# A nanobody against a RidA family protein: side chains at the interface

The target is a RidA family protein from Helcobacillus massiliensis.

Target sequence: MNRRTPRPVGPCAQPAQYSGGTMPDGIAAQTKQTLKNVEAILAEAGCTLDDALKVTVHLADLDDFAGFDAAYAPFFTEPRSVRTTVGSALLGGILVEIDVIARRRD

Starting nanobody, numbered sequentially along the chain shown, as is the target: QVQLQESGGGLVQAGGSLRLSCAASGSIFRIFASGWYRQAPGKQRELLASILDNGKIYYADSVKDRFTISRDNAKNTVYLQINSLKPEDTAVYYCNSVFFIGPRSAEDYWGQGTQVTVSS

The predicted pose of the binder on its target:
Amino acid sequence: MNRRTPRPVGPCAQPAQYSGGTMPDGIAAQTKQTLKNVEAILAEAGCTLDDALKVTVHLADLDDFAGFDAAYAPFFTEPRSVRTTVGSALLGGILVEIDVIARRRD
Amino acid sequence: QVQLQESGGGLVQAGGSLRLSCAASGSIFRIFASGWYRQAPGKQRELLASILDNGKIYYADSVKDRFTISRDNAKNTVYLQINSLKPEDTAVYYCNSVFFIGPRSAEDYWGQGTQVTVSS
Repeated sequence: MNRRTPRPVGPCAQPAQYSGGTMPDGIAAQTKQTLKNVEAILAEAGCTLDDALKVTVHLADLDDFAGFDAAYAPFFTEPRSVRTTVGSALLGGILVEIDVIARRRD
Repeated sequence: QVQLQESGGGLVQAGGSLRLSCAASGSIFRIFASGWYRQAPGKQRELLASILDNGKIYYADSVKDRFTISRDNAKNTVYLQINSLKPEDTAVYYCNSVFFIGPRSAEDYWGQGTQVTVSS
């Protein structure tokens, strides 16, 4: 990619999977809470999840993919090939971590 | 790279059935997961069914017992049999395939979608 192409003034911050409080039970609940946390952080920068340039998903157990994705899909309005899913060892009972880099909109 | 093409959509009366197909072409190896989604105008995208490489299958409660996902590895094709269709099933249906790009990582690929319209 040529970096001379106009792009947003800095990418939106990529949030951690949580912002405190009790972690919900189960993959669907954790996914929803993680994405709500990401939405809130993106909104402070004027962005939404549909501004995502890259999404990296870490799952503690890849067998949770369908349950994760059922909770994930409604948060996005269009299909896109911007997601990489990785099986990863995660700390302390965490089932999912989602990192987003988003384009800033004016 | 991978290309996915849906087919089998169309107009059908309520109570009818369709079989949707998703044919993959290009560098089609090491599938981690395949799935079917739908999106109606003004609605959020919904995962309907998914099948993992280990054979685990998921169905959304809204379509459980009416829809069946299957895969033919020899044809690199994923199917969704959609039975007992209702007007609320009207949507664009998308297939998705998630391919390994490493031993523990995978990336999504999407088809362009096929319209299903269920008349009363």

The structures and outcomes described here were all computed by models; none was measured in an experiment.

## CDR3 and CDR1 at the strand and the helix

For the Tyr109 to Ser variant, in CDR3, predicted affinity for the target relative to the working design stayed level. Neither the tyrosine nor the serine made a steady contact with the target, which fits a position where the side chain matters little to binding. The edit was not carried forward, so Tyr109 stayed.

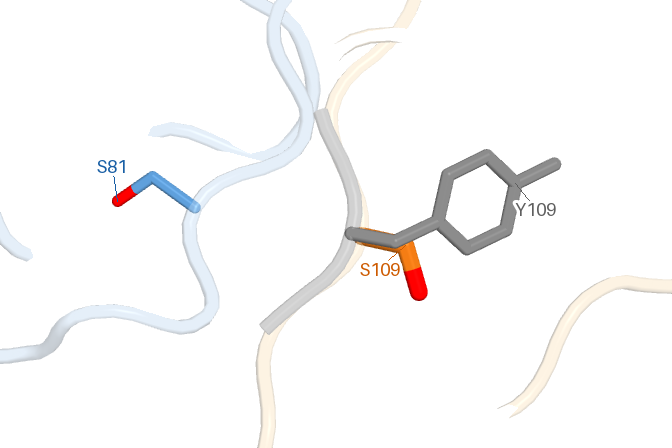
Close-up of Tyr109 to Ser, with the old side chain in gray, the new one in orange and target residue Ser81 in blue. Each close-up shows one of several predicted models, with close polar atoms joined by dashes; the discussion ignores those that don't recur across predictions.

The next mutant combined Ala33 to Tyr in CDR1 with Ser105 to Glu in CDR3. Checked in silico, the pair looked like a binder upgrade. Ala33 had rested against target Phe65; Tyr33 covered both Phe65 and Ala66 on the same helix. Residue 105 touched target Val86 before and after. Nearby, Leu47 shifted from target Asp69 to Ala66, Tyr58 let go of Ala70, and Lys56 lost its salt bridge with Asp63. The larger aromatic surface of Tyr33 may have helped, but this mutant alone cannot divide the credit. Both edits were carried forward.

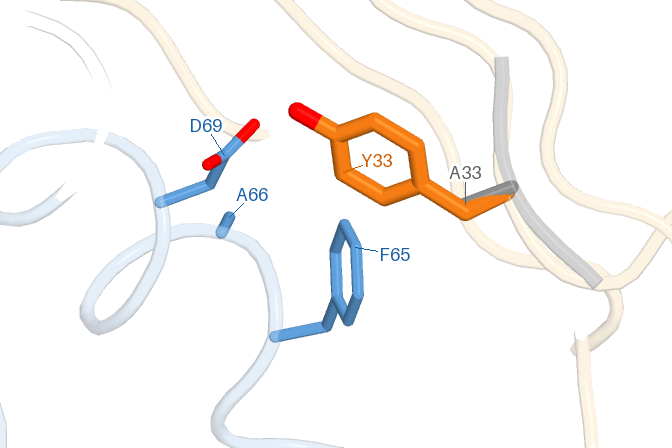
Close-up of Ala33 to Tyr, with target residues Phe65, Ala66 and Asp69.

Glu107 to Gln, in CDR3, appeared to impair binding to the target, and the predicted loss was large. Glu107 had hydrogen-bonded to target Thr84 and lain against it. Gln107 kept a hydrogen bond to Thr84 and added one from its side chain to the backbone of target Arg83, but lost the packing. Since hydrogen bonding was not short, the missing negative charge, close to a basic arginine, is a plausible reason. Glu107 was retained.

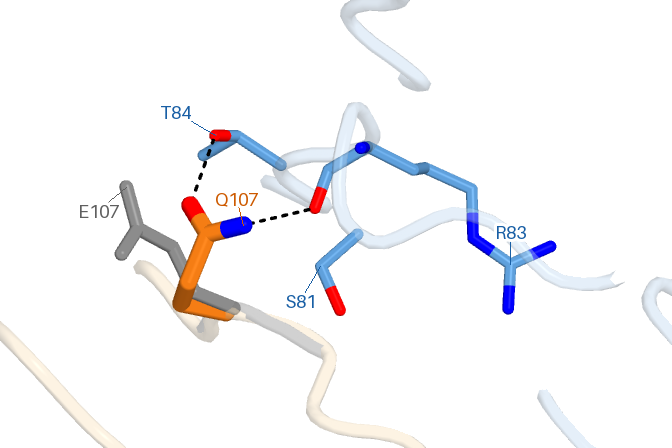
Close-up of Glu107 to Gln, with target residues Ser81, Arg83 and Thr84.

As for Phe29 to Asp, in CDR1, the binder ended up binding better, by prediction. Neither side chain had a steady contact with the target, and no other contact changed, so the interface does not explain the gain. Asp29 joined the working design.

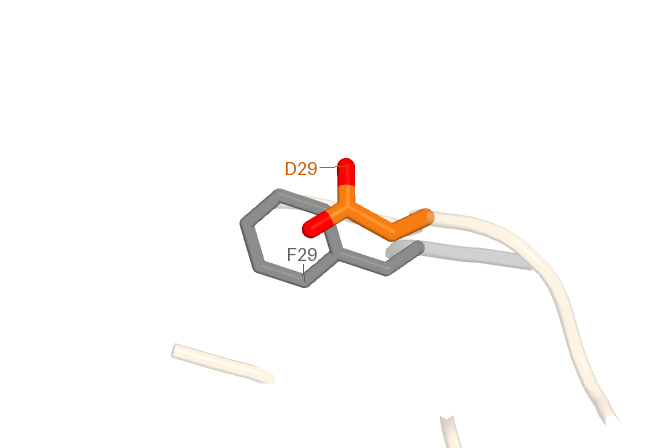
Close-up of Phe29 to Asp, where no target residue is close enough to be drawn.

## CDR2 and its neighbors over the helix

Leu52 to Gln, in CDR2, was paired with Pro103 to Arg, in CDR3. The annotation for this mutant would read: probably a worse binder. Leu52 had packed against target Asp63. Gln52 instead used its side chain to hydrogen-bond to the backbone of target Leu62 and Ala66, while Leu47 and Tyr58 both lost their contact with Ala66. Residue 103 made no steady contact in either form. Trading a nonpolar side chain for a polar one may have weakened the packing here, though the two edits were not separated. Neither was kept.

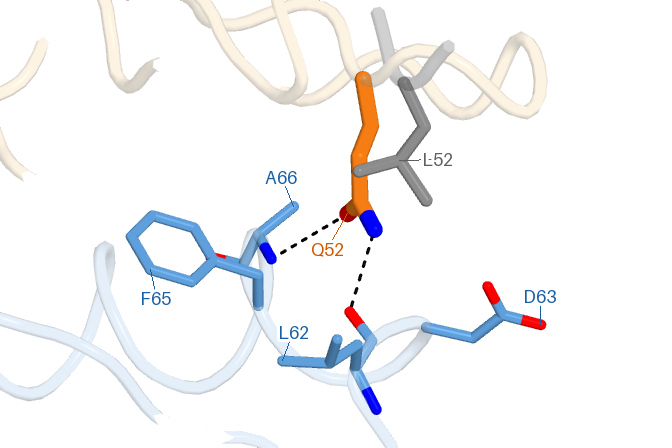
Close-up of Leu52 to Gln, with target residues Leu62, Asp63, Phe65 and Ala66.

Assessed next was Phe32 to Trp, in CDR1; the binder was predicted to underperform the working design by a wide margin. Both aromatic side chains packed against target Leu62 and Phe65, so the list of contacts does not account for the loss. Tryptophan is bulkier, and it may simply have fitted this spot less well. Phe32 stayed.

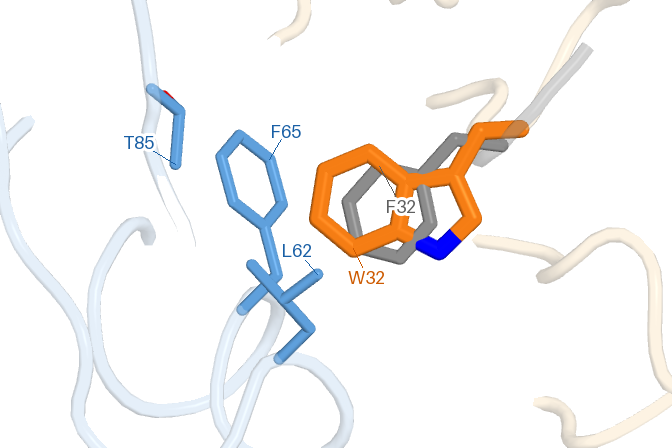
Close-up of Phe32 to Trp, with target residues Leu62, Phe65 and Thr85.

For the Asn54 to Ser variant, in CDR2, predicted affinity relative to the working design stayed level. Asn54 had hydrogen-bonded to target Asp63; the shorter Ser54 reached nothing steadily. Phe100, in CDR3, meanwhile settled against target Leu62. Either that hydrogen bond was worth little, or the new nonpolar contact made up for it. Asn54 remained in place.

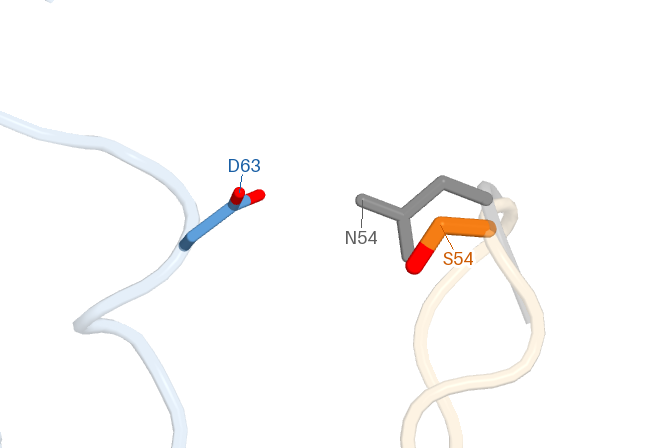
Close-up of Asn54 to Ser, with target residue Asp63.

Ser50 to Asn, also in CDR2, was checked in silico and looked like a severe binder downgrade. Ser50 had only grazed target Ala66, and the model could not place Asn50 with confidence. The likeliest reason is size: a small side chain beside the helix gave way to a larger one with little room. The working design kept Ser50.

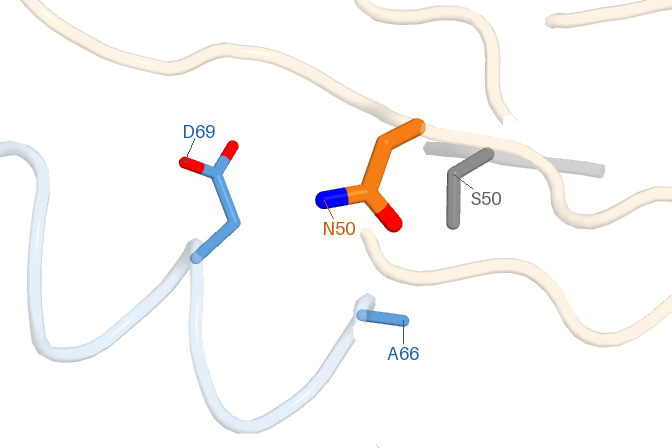
Close-up of Ser50 to Asn, with target residues Ala66 and Asp69.

Tyr58 to Leu, in CDR2, came together with Phe100 to Ile, in CDR3. The double mutant appeared to impair binding to the target badly, again by prediction. Tyr58 had packed against target Ala66 and Phe100 had lightly touched Leu62; neither replacement was positioned reliably. Both edits removed an aromatic ring, which may be the common cause, but the mutant does not show which loss mattered more. Both aromatics were retained.

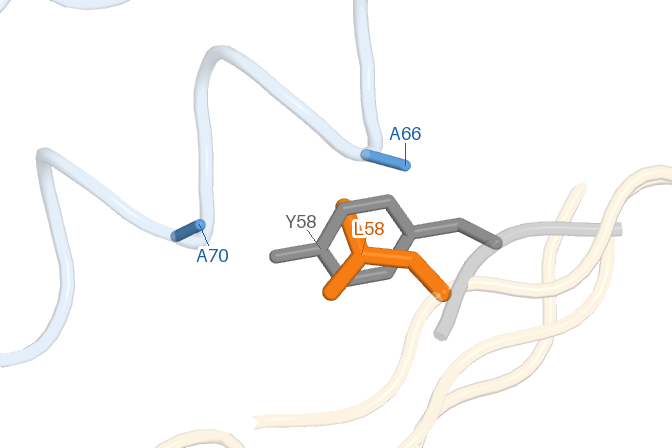
Close-up of Tyr58 to Leu, with target residues Ala66 and Ala70.

## CDR3 along the strand

As for Glu105 to Val, the binder ended up binding about as well as before, in the model's estimate. Glu105 had made light contact with target Thr84, Thr85 and Val86, while Val105 packed against Val86. A negative charge therefore seems unnecessary here, where a nonpolar side chain can rest on a nonpolar neighbor. Glu105 stayed in the working design.

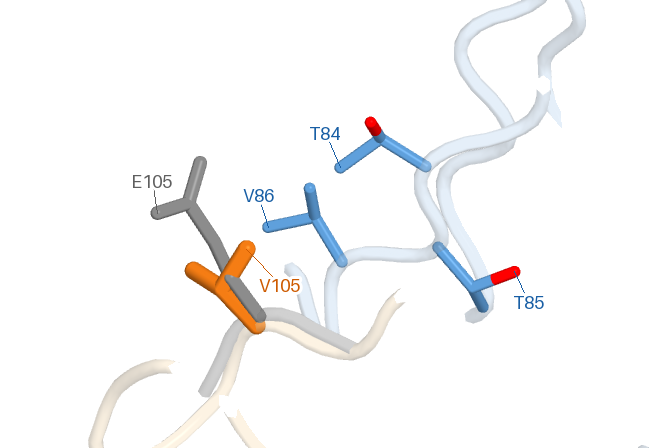
Close-up of Glu105 to Val, with target residues Thr84, Thr85 and Val86.

Arg104 to Glu would be annotated as probably a neutral change. Arg104 had paired with target Gly87 backbone to backbone, while its side chain hydrogen-bonded to the Gly87 backbone and packed against that residue. Glu104 kept only the backbone pairing. That even a reversed charge was tolerated suggests the side chain contributes little. Arg104 was left as it was.

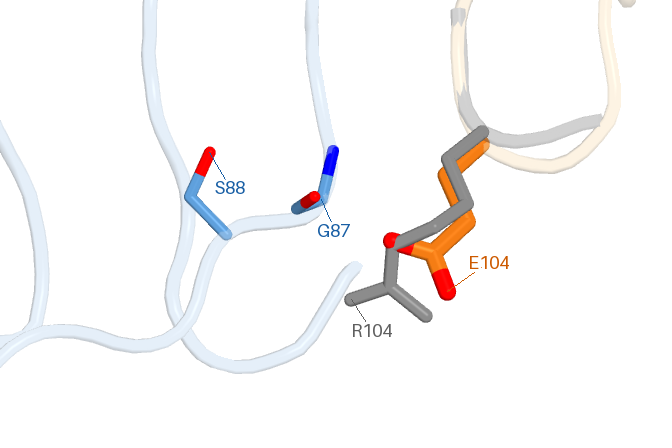
Close-up of Arg104 to Glu, with target residues Gly87 and Ser88.

## CDR1 and CDR2 on the helix

Assessed at the CDR1 position now held by tyrosine, Tyr33 to Arg gave a binder predicted to underperform the working design by a large margin. Tyr33 had covered target Phe65 and Ala66. Arg33 kept Phe65, lost Ala66, and gained both packing and a salt bridge with Asp69. Leu47 moved from Ala66 to Asp69, and Tyr58 picked up Ala70. The new salt bridge evidently did not compensate, perhaps because a charged side chain suits this largely nonpolar patch poorly. Tyr33 was kept.

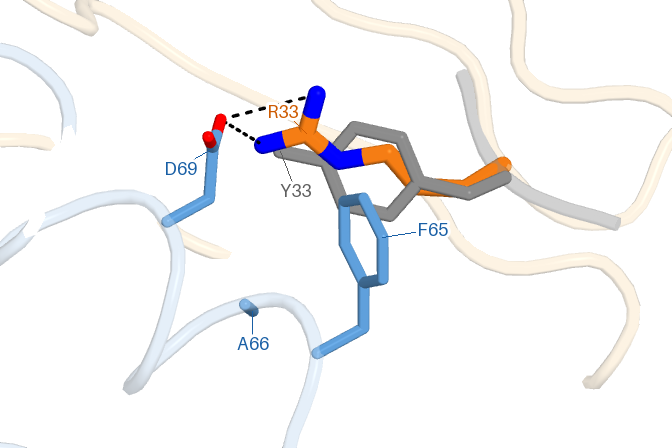
Close-up of Tyr33 to Arg, with target residues Phe65, Ala66 and Asp69.

For the variant combining Leu52 to Met and Tyr58 to Leu, both in CDR2, predicted affinity relative to the working design fell. Met52 held on to target Asp63 and added Ala66, Leu58 still packed against Ala66, and Tyr33 gained a hydrogen bond to Asp69. Only Leu47 lost ground, at Ala66. These contacts do not readily explain the loss; the missing aromatic ring at 58 is one candidate, but the edits were not tested apart. Neither was adopted.

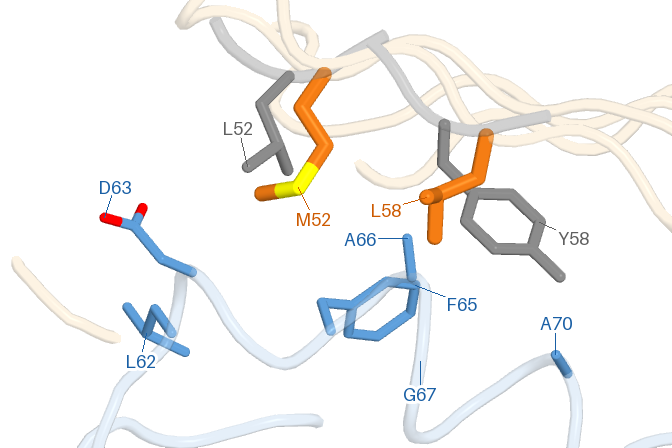
Close-up of Leu52 to Met and Tyr58 to Leu, with target residues Leu62, Asp63, Phe65, Ala66, Gly67 and Ala70.

## CDR3 and CDR1 around the nonpolar patch

Phe100 to His, in CDR3, was checked in silico and looked like a binder downgrade. The light touch of Phe100 on target Leu62 disappeared, as did the side-chain contacts of Arg104 with Gly87. Because Arg104 to Glu gave up those same contacts without a predicted cost, the likelier problem is a more polar ring beside a nonpolar leucine. Phe100 stayed.

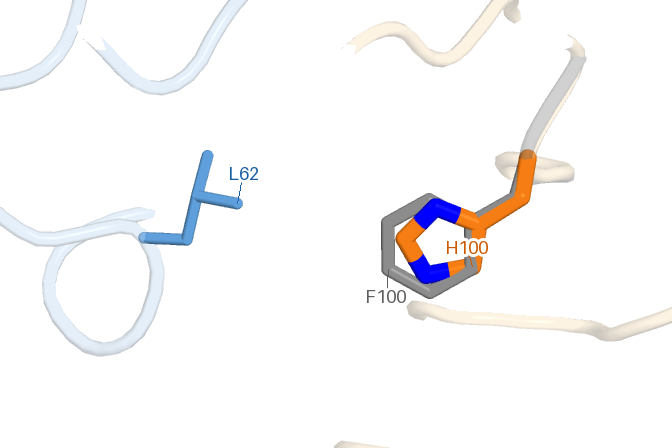
Close-up of Phe100 to His, with target residue Leu62.

Tyr33 to Gly, in CDR1, appeared to impair binding to the target, with a large predicted loss. The tyrosine's cover over target Phe65 and Ala66 was gone, and the model was unsure where Gly33 sat. With no side chain, glycine cannot replace that packing, which probably accounts for the result. Tyr33 was retained.

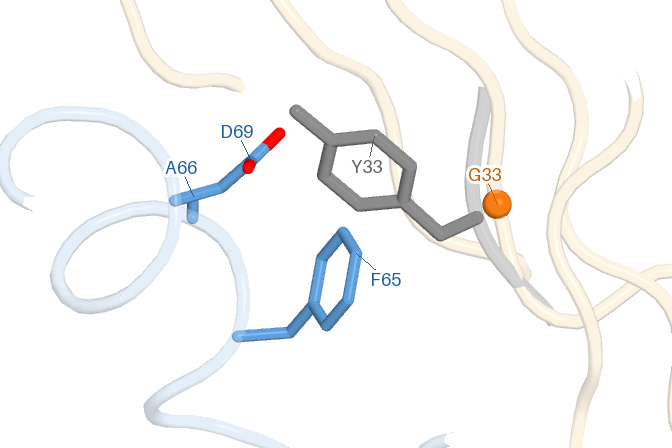
Close-up of Tyr33 to Gly, with target residues Phe65, Ala66 and Asp69.

As for Arg104 to Lys, in CDR3, the binder was predicted to end up binding about as well as before. Lys104 preserved the backbone pairing with target Gly87 and the packing against it, losing only the side-chain hydrogen bond. As with glutamate, the shared backbone pairing may be what counts. Arg104 remained.

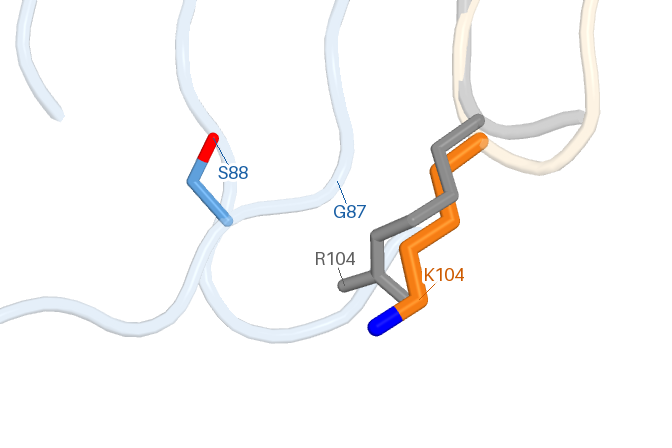
Close-up of Arg104 to Lys, with target residues Gly87 and Ser88.

Phe100 to Leu, in CDR3, would carry the annotation: probably a much worse binder. Leu100 had no steady contact with target Leu62, and Glu107 lost its packing against Thr84. Leucine is nonpolar too, so greasiness alone seems insufficient; the size or aromaticity of phenylalanine may be needed. The working design kept Phe100.

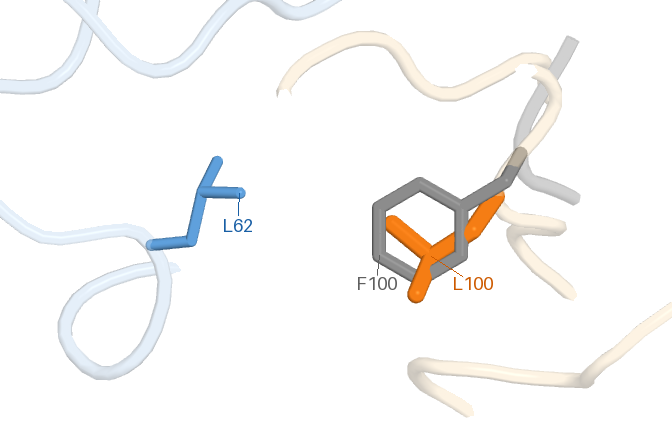
Close-up of Phe100 to Leu, with target residue Leu62.

Assessed in CDR3, Val98 to Ala gave a binder predicted to outperform the working design. Val98 had packed against target Phe65, a contact Ala98 did not make. Elsewhere, Trp110 gained packing against target Arg80 and a hydrogen bond from its backbone to Ser81. The smaller side chain may have let the interface settle more favorably, though the contacts cannot prove it. Ala98 was carried forward.

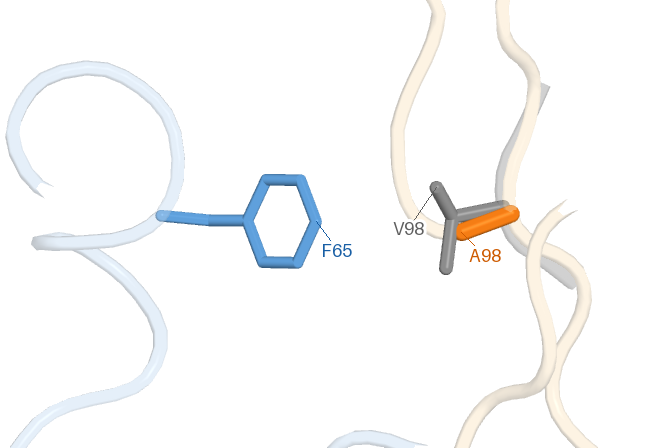
Close-up of Val98 to Ala, with target residue Phe65.

This last mutant was the best design overall, predicted to be far better than the start. It carries Asp29, Tyr33, Ala98 and Glu105.

Final design: QVQLQESGGGLVQAGGSLRLSCAASGSIDRIFYSGWYRQAPGKQRELLASILDNGKIYYADSVKDRFTISRDNAKNTVYLQINSLKPEDTAVYYCNSAFFIGPREAEDYWGQGTQVTVSS

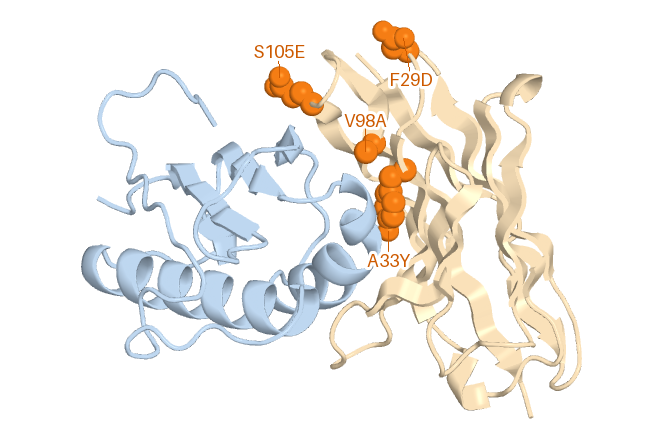
The whole final complex, with the target in pale blue, the binder in pale orange and the side chains that differ from the start as orange spheres.

## What this target wants from a binder

The predictions favor an aromatic cluster over the target helix around Leu62, Phe65 and Ala66. Phe32 should stay phenylalanine, as tryptophan fared far worse. Tyrosine suits 33: arginine and glycine both lost heavily, although its gain over alanine arrived together with Glu105. Phe100 should also stay, since histidine and leucine each failed to replace it. Tyr58 and Leu52 look worth keeping, with less certainty, because their replacements were tried only in pairs.

Small side chains are favored at 50, where asparagine was costly, and at 98, where alanine surpassed valine. Asp29 is favored too, for reasons the contacts do not reveal.

Along the target strand, Glu107 should keep its negative charge near Arg83. Position 104 tolerated arginine, lysine and glutamate, all of which preserved the backbone pairing with Gly87, and 105 accepted glutamate or valine. Positions 54 and 109 also have latitude. Asp108, which forms a salt bridge with target Arg83, and Ala106, whose backbone pairs with Thr85, were never varied, so conserving them is a precaution rather than a tested lesson.

What to avoid, by these predictions, is charge at 33, extra bulk at 32 or 50, and the loss of the aromatic ring at 100. Nor should a new hydrogen bond or salt bridge be assumed to repay lost packing: Arg33 gained a salt bridge and still fared far worse.